User: How can a small helical binder hold on to a surface where hydrocarbon side chains, charged groups and exposed backbone lie side by side? Covering nonpolar atoms generally helps, but polar groups stripped of water need new partners. The target is a bacterial deoxyribose-phosphate aldolase.

Target sequence: MITTHDIAKMIDHSLLRPNLTTEQVREGLKLAKAYETVSVCVHPADVRLAVEILAGTEVKVTTVIGFPHGAHTTKVKVYEAEEAMADGAVELDMVINIGRLLSHDYAYVQEEIKALVDVAHAKHALVKVILENCYLDDNLIRKACELSEAAGADFVKTSTGFGTGGATIHDLQIMRASCSPKVQIKAAGGVRTLDAALDVRAAGASRFGATATKTILDECRQREQAGTLKEK

Starting 78-residue minibinder: GLEEAKEKAVEIFEKRLEKVVKNIEEKYKGKESEAREIAVLLVQYRTYFKRGAAKAESEEELEKLLKEFLEKLEEALN

Co-folded model of the target and the binder:
Amino acid sequence: MITTHDIAKMIDHSLLRPNLTTEQVREGLKLAKAYETVSVCVHPADVRLAVEILAGTEVKVTTVIGFPHGAHTTKVKVYEAEEAMADGAVELDMVINIGRLLSHDYAYVQEEIKALVDVAHAKHALVKVILENCYLDDNLIRKACELSEAAGADFVKTSTGFGTGGATIHDLQIMRASCSPKVQIKAAGGVRTLDAALDVRAAGASRFGATATKTILDECRQREQAGTLKEK
Amino acid sequence: GLEEAKEKAVEIFEKRLEKVVKNIEEKYKGKESEAREIAVLLVQYRTYFKRGAAKAESEEELEKLLKEFLEKLEEALN
């Protein structure tokens, strides 16, 4: 039987809207702390604040690299990752170079992921590679998953939340089938209800990004108390 | 003194962290991303321990903090 805690430990609480004030980020961090999500995902400039607010808790500090377009050079992405880890980030969600993937420049894509993985793993941080599935066909999703695993990524993640689409069950199934168990799956974009969260969980995601954390977990608690919280 | 005690406490924690991470990697062979997910939490505990240790105003406070965080490392092995 699943619990509210099980669902909370799948949520990367998302604080990535570009127009959040520092006080709004602070309040979002306190919310993630109170709801005991597995992590909070903040902009690199907010990593130090996240470390301060979450001190002593199990809530991990995640940040994003090359976000949201993935268009930064490899060297700049690595520099951003190193600075974020120095500030205390332990999970890094890097956007793939979408244009190079669409151009079938697989060596470039794999080498960039590996460069980030190497610096992250040296510091015991993990890497989630954001594919931005809304721009990819099924074959490129498979290929991006294969390149990510070959490069040593810890997760493949569907979406930034700022593209033209988010997570779909179809895409999650492709991603789960395209990676060995060594690589976990993160759904992002559009997971706003408990039923949506349970759907992506059933499709093989072990993490999802969400801003609707309160809504999801409050419903989860209500169903748990009523004995109606079920796997799908 | 207190500053020397802080340095030793960090060294003790770092050595234990390295051992725990290696044990987790062995336990989760074939599921390396799950192993790293656990290790990431322990590295975050290191950050918090170091911050708390730097702020400690007595050896008693430091020892209590070290004990607390070493227990968090041991919990990861369960």

Model: The binder lays its second helix across target helices, strands and loops. All structures and effects on binding here are computed, reflecting a prediction model's assessment of the interface rather than any measurement.

User: What does Ser33→Phe do in the binder?

Model: Ser33, on helix 2, hydrogen-bonds to target Gln184. The replacement is expected to enhance affinity, and this mutant becomes the current lead. The ring gives up that bond and rests against target Leu126, Asp154, Phe155 and Gln184, probably covering nonpolar surface that serine cannot reach.

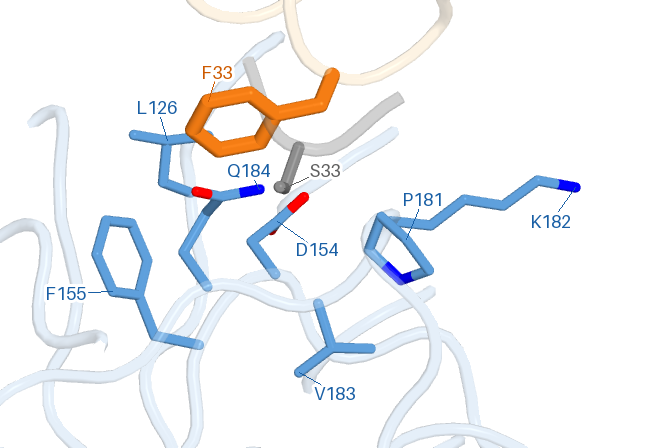
Ser33→Phe, with the old side chain gray, the new one orange and target residues blue, including Leu126, Phe155 and Gln184. Dashes in these pictures mark polar contacts in a single prediction; the text follows the consensus of the predictions, so the two can differ.

User: With Phe33 in place, what about Gln44→Arg?

Model: Gln44, midway along helix 2, hydrogen-bonds to the backbone of target Val59 and Val61 and touches Lys60 and Val90. Predicted affinity falls sharply, so glutamine stays. Arginine instead bonds to the backbone of target Thr57 and meets Glu58, while binder Tyr48 loses its hold on target Leu54. Glutamine's amide can both donate and accept hydrogen bonds, which likely matches this backbone in a way the longer, donor-only arginine side chain cannot.

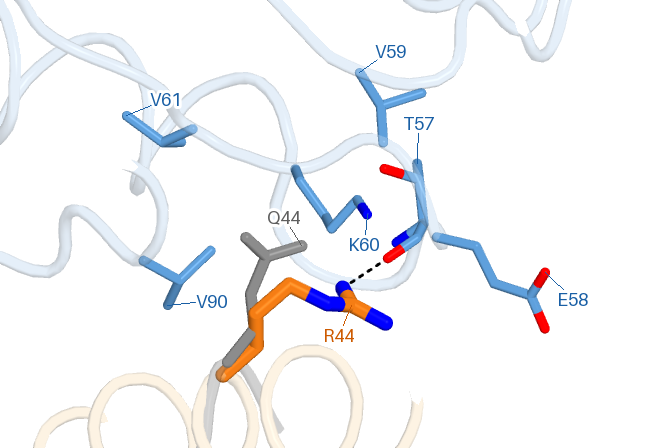
Gln44→Arg beside target Thr57 through Val61 and Val90.

User: And Tyr48→Phe, one turn along?

Model: Tyr48 lies against target Val51, Leu54, Ala55 and Gly56 and hydrogen-bonds to the Leu54 backbone. The modelled interface improves, and Phe48 joins the current lead. It touches the same residues without the bond, suggesting that the hydroxyl does not repay the cost of leaving water for this largely nonpolar patch.

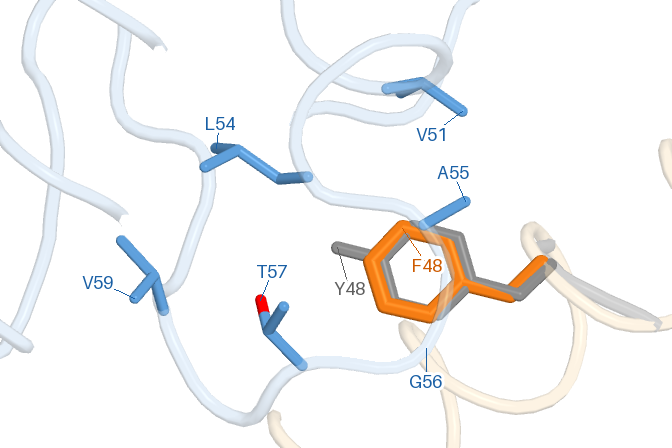
Tyr48→Phe with target Val51, Leu54, Ala55 and Gly56.

User: What happens with the reversal Phe33→Ser?

Model: Phe33 covers target Leu126, Asp154, Phe155 and Gln184. This mutant underperforms in silico, so the ring is kept. Serine recovers its bond to target Gln184, and binder Glu37 gains bonds to target Lys60 and Gln184 but approaches the like-charged Glu91. Binder Ala39 and Thr47 lose touch with target His124 and Val51, respectively. The ring's packing seems worth more than the regained hydrogen bonds.

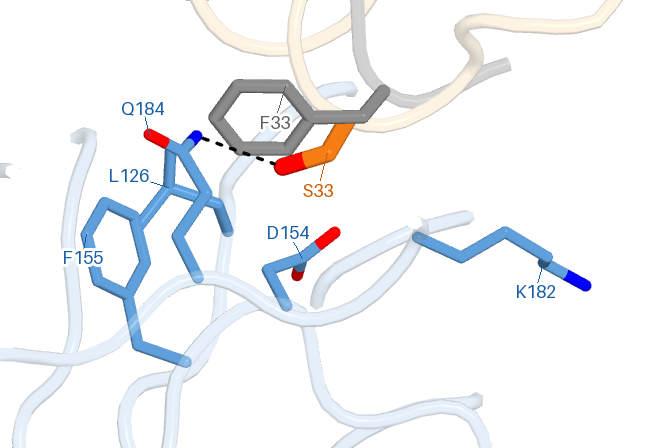
Phe33→Ser near target Leu126, Asp154, Phe155 and Gln184.

User: How does Val40→Ser fare?

Model: Val40, on helix 2, sits among target Lys60, Val90, Ala125 and Leu126. Predicted affinity rises, and Ser40 is carried forward. It keeps the Val90 contact and hydrogen-bonds to Lys60. Elsewhere, the binder gains backbone-involving hydrogen bonds from Glu37 to target Lys60 and from Lys72 to target Gly56, and its Arg36 meets target Ala125. A small, neutral hydroxyl may partner the lysine while letting the helix settle better.

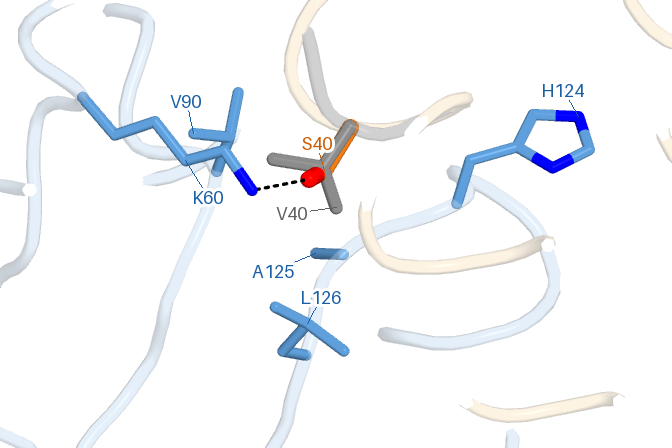
Val40→Ser among target Lys60, Val90, Ala125 and Leu126.

User: What follows from Arg36→His?

Model: Arg36, also on helix 2, forms a salt bridge with target Asp154, hydrogen-bonds to His121 and lies along His121, Ala125 and Leu126. The modelled interface deteriorates. Histidine still touches His121 and Leu126, but offers Asp154 only a hydrogen bond, and binder Phe33 loses contact with target Leu126. A shorter, mostly neutral side chain probably serves the carboxylate less well.

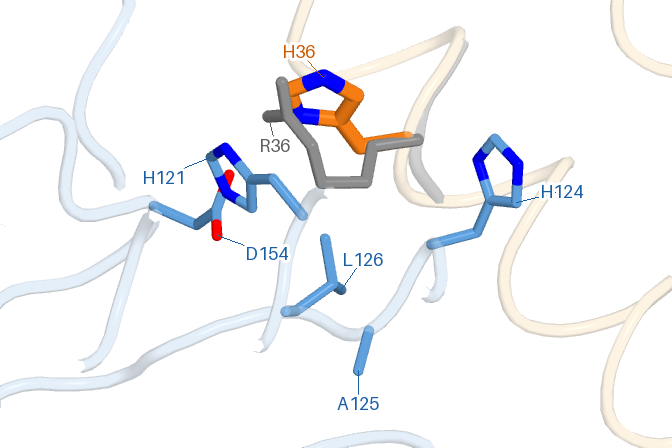
Arg36→His with target His121, Leu126 and Asp154.

User: And Arg36→Lys?

Model: The current lead's arginine links target Asp154 to His121 across Ala125 and Leu126. Lysine is expected to reduce affinity. It preserves the salt bridge and the Leu126 contact but loses His121 and Ala125, while binder Phe33 parts from target Leu126 and Asp154. Charge alone therefore appears insufficient: arginine's broad, flat guanidinium group can engage several partners at once.

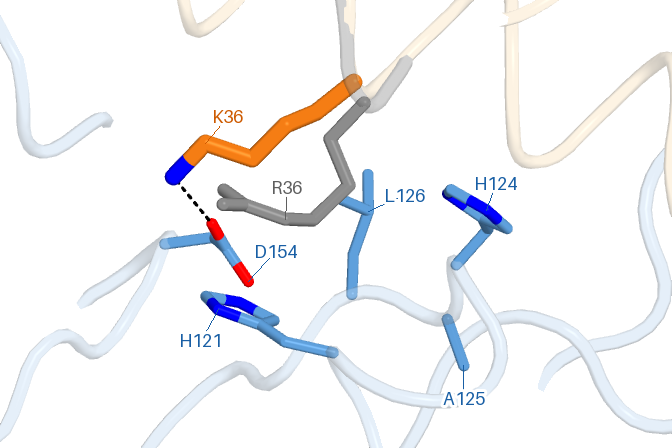
Arg36→Lys beside target His121, Ala125, Leu126 and Asp154.

User: What does Phe48→Leu do?

Model: Phe48 spans target Val51, Leu54, Ala55 and Gly56. Predicted affinity is about the same, and the current lead stands. Leucine reaches only Val51 and Ala55. Binder Thr47 and Lys72 lose their contacts, while Leu41 and Val43 pick up target Lys60 and Val90, respectively. A smaller hydrophobic group seems adequate, perhaps helped by those shifts.

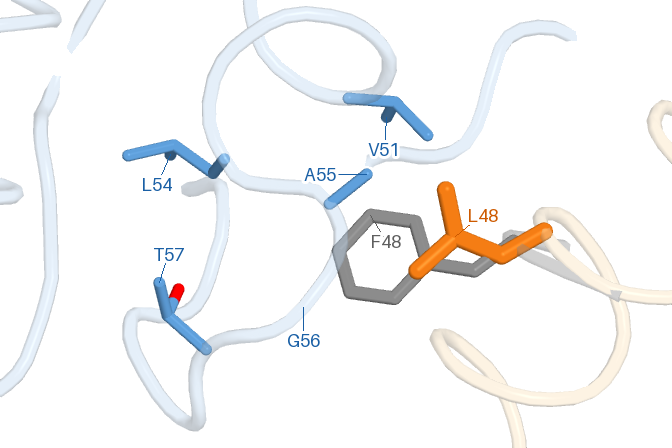
Phe48→Leu with target Val51, Leu54, Ala55 and Gly56.

User: How about Arg51→Asn?

Model: Arg51, late in helix 2, touches target Val51 and bonds to the Asp87 backbone, but lies near the target's positive Arg48. The mutant performs comparably in silico and is not adopted. Asparagine merely grazes Val51, so relief from repulsion may offset the lost contacts.

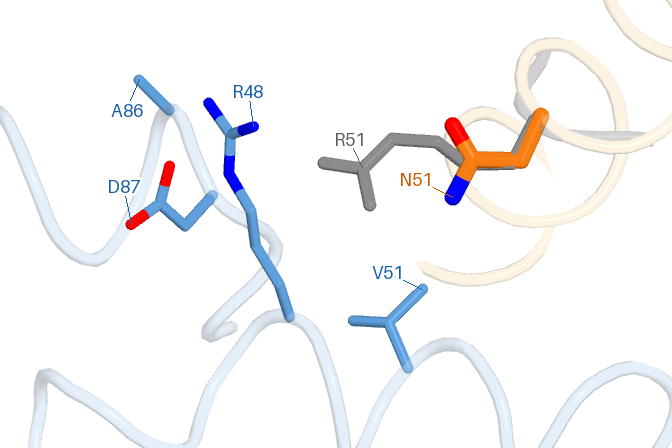
Arg51→Asn near target Arg48, Val51 and Asp87.

User: What about Phe48→Ile?

Model: The ring again starts against target Val51, Leu54, Ala55 and Gly56. The modelled interface holds roughly level, and Phe48 stays. Isoleucine retains only Ala55. Binder Thr47 and Lys72 again lose contacts, and Leu41 meets target Lys60. The contacts do not readily explain this tolerance, though nonpolar character may matter more here than shape.

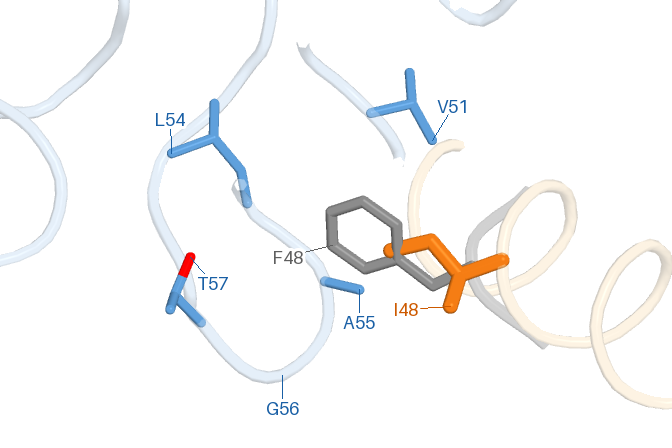
Phe48→Ile beside target Val51, Leu54 and Ala55.

User: What is the effect of Arg36→Asn?

Model: Arg36 pairs with target Asp154 and contacts His121, Ala125 and Leu126. This mutant underperforms by a wide margin in silico. Asparagine touches only Leu126, which binder Phe33 no longer reaches. Histidine and lysine each keep some link to target Asp154, so lacking both reach and charge plausibly explains the larger loss. Arginine remains.

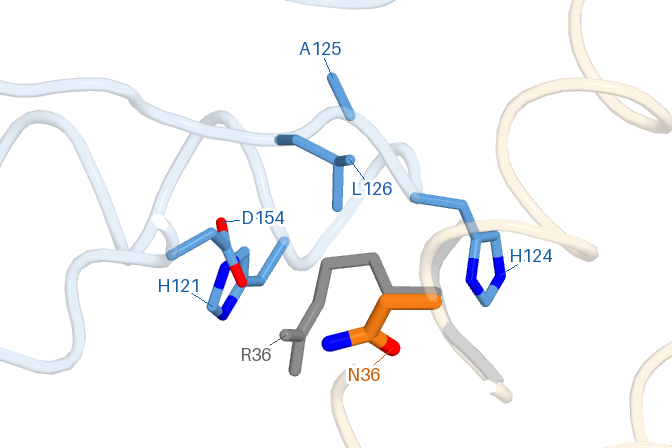
Arg36→Asn with target His121, Ala125, Leu126 and Asp154.

User: And reversing a charge with Arg51→Glu?

Model: Arg51 contacts target Val51 and the Asp87 backbone, close to target Arg48. Predicted affinity hardly moves, leaving the current lead in place. Glutamate only brushes Val51 and forms no salt bridge with Arg48, and binder Lys72 loses its bond to target Gly56. With positive, neutral and negative residues faring alike, position 51 probably contributes little overall.

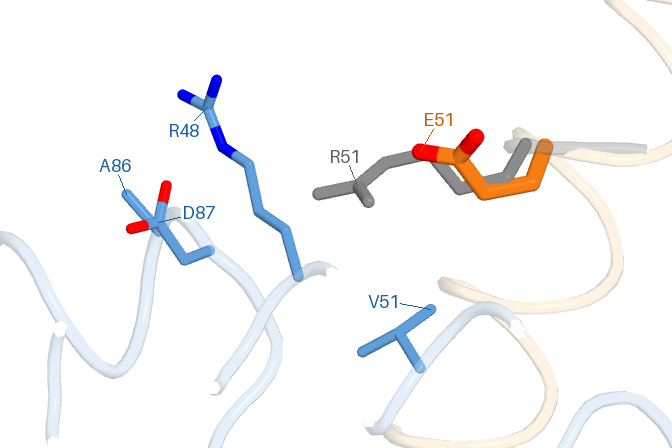
Arg51→Glu near target Arg48, Val51, Ala86 and Asp87.

User: What does Tyr45→His change?

Model: Tyr45, on helix 2, skims target Thr57 and Glu58. No clear change in affinity is expected, so tyrosine stays. Histidine lightly touches Thr57. Binder Arg51 shifts from target Arg48 and Asp87 toward Glu52, and the bond from binder Lys72 disappears. Position 45 looks peripheral.

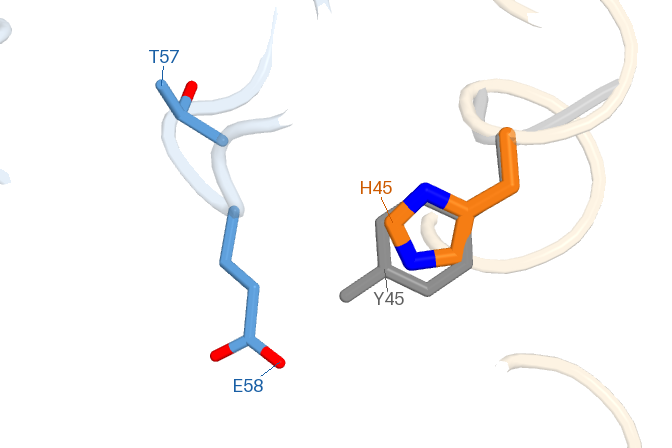
Tyr45→His beside target Thr57 and Glu58.

User: And Asn78→Lys?

Model: Asn78 ends the binder in a loop, with no lasting target contact. The mutant roughly matches the current lead in silico and is set aside. Lysine finds no partner either, presumably being too distant for its charge to matter.

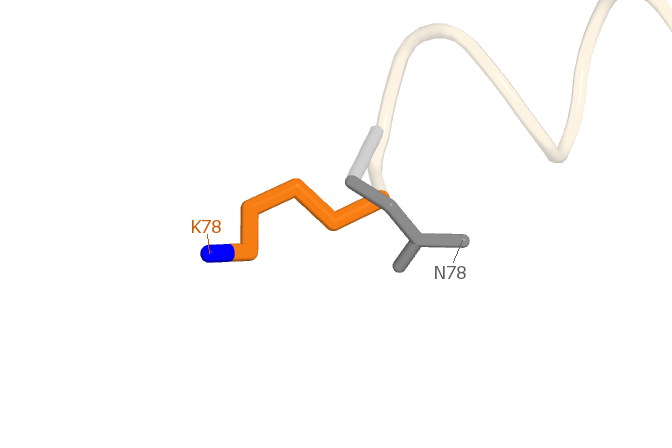
Asn78→Lys, with no target residue near enough to draw.

User: How does Phe69→Pro fare?

Model: Phe69, in helix 3, makes only glancing contact with target Gly56. Predicted affinity falls, and phenylalanine is retained. Proline has no persistent target contact, and binder Lys72 loses its Gly56 bond while Leu41 gains target Lys60. Those side effects also occur in neutral mutants, so the likelier cause is internal: proline lacks the backbone NH that a helix needs, and removing the ring may loosen the binder's core.

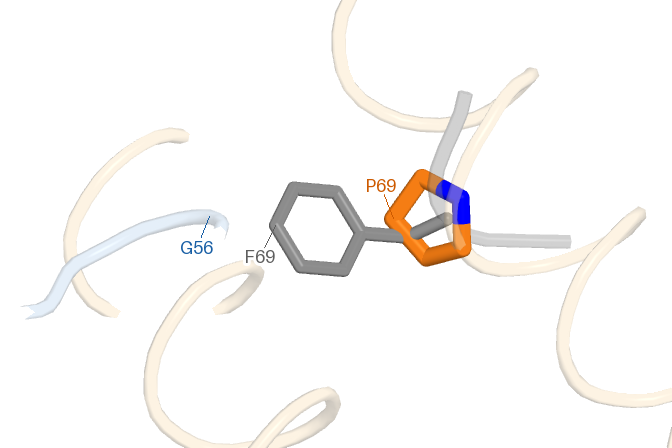
Phe69→Pro near target Gly56.

User: What about Glu25→Asp?

Model: Glu25, on helix 1, just reaches target His124. The modelled interface is about as good as before, and the current lead is unchanged. The shorter aspartate has no stable contact, suggesting that this fringe touch adds little.

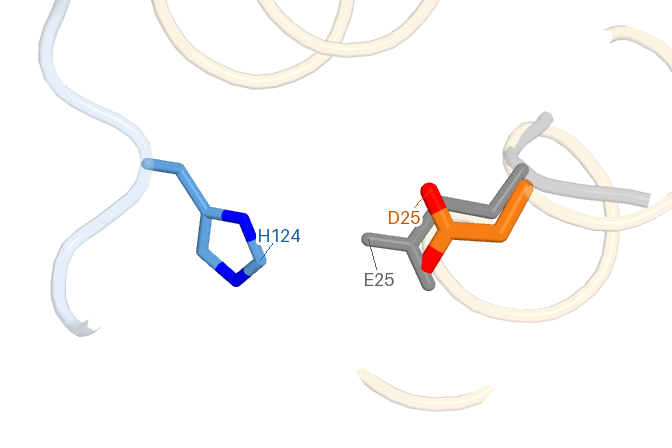
Glu25→Asp near target His124.

User: What happens with Glu37→Arg?

Model: Glu37, on helix 2, has a salt bridge to target Arg207 and a backbone hydrogen bond to Lys60. Predicted affinity stays similar, so glutamate is kept. Arginine preserves the backbone bond, but the salt bridge goes, as do the contacts of binder Phe33 with target Leu126 and binder Lys72 with target Gly56. The backbone bond needs no particular side chain, and water may screen the salt bridge enough to make it dispensable.

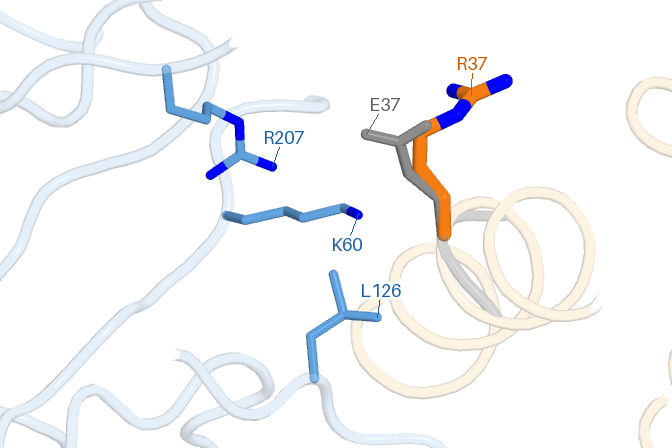
Glu37→Arg with target Lys60, Leu126 and Arg207.

User: And Ser40→Asp?

Model: Ser40 hydrogen-bonds to target Lys60 and nestles against Val90. The modelled interface deteriorates severely, so serine stays. The binder cannot be placed reliably, leaving no new contacts to interpret. Since valine is accommodated and serine preferred, a plausible cause is the cost of burying a negative charge near target Glu91, even with Lys60 close by.

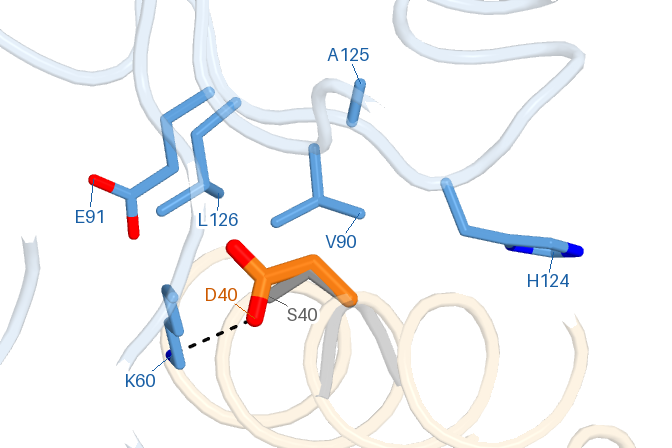
Ser40→Asp among target Lys60, Val90, Glu91 and Leu126.

User: Which design comes out best overall?

Model: The current lead, carrying Ser33→Phe, Val40→Ser and Tyr48→Phe. It far outperforms the start in silico, and its interface is predicted with confidence.

Its sequence: GLEEAKEKAVEIFEKRLEKVVKNIEEKYKGKEFEAREIASLLVQYRTFFKRGAAKAESEEELEKLLKEFLEKLEEALN

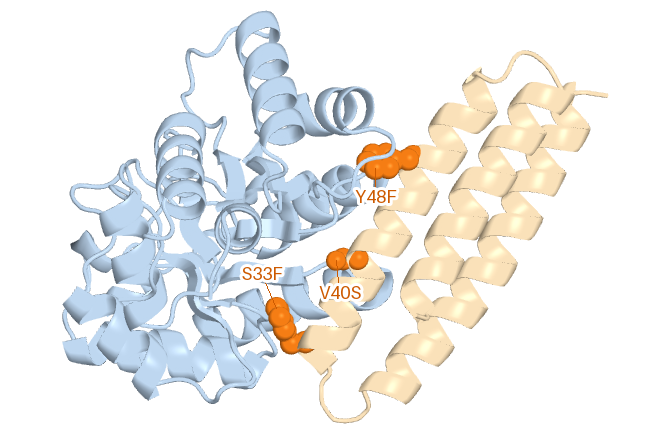
The whole final complex, with the target pale blue, the binder pale orange and side chains that differ from the start as orange spheres.

User: So what does this target want from a binder?

Model: The predictions favor a helix face carried by binder positions 33, 36, 40, 44 and 48. They prefer phenylalanine at 33 against target Leu126 and Phe155, and arginine at 36 to span target His121 and Asp154. Position 40 does best with a small, neutral hydroxyl for target Lys60, and 44 with glutamine's amide for the backbone of target Val59 and Val61. Position 48 suits a nonpolar group near target Val51 and Ala55, with leucine and isoleucine doing about as well as phenylalanine.

Binder positions 25, 37, 45, 51 and 78 tolerate the replacements examined, so a visible contact is not necessarily an important one. The predictions disfavor serine at 33, shorter substitutes for Arg36, tyrosine's hydroxyl at 48 and proline at 69 in the supporting helix. The largest expected losses come from asparagine at 36, aspartate at 40 and arginine at 44.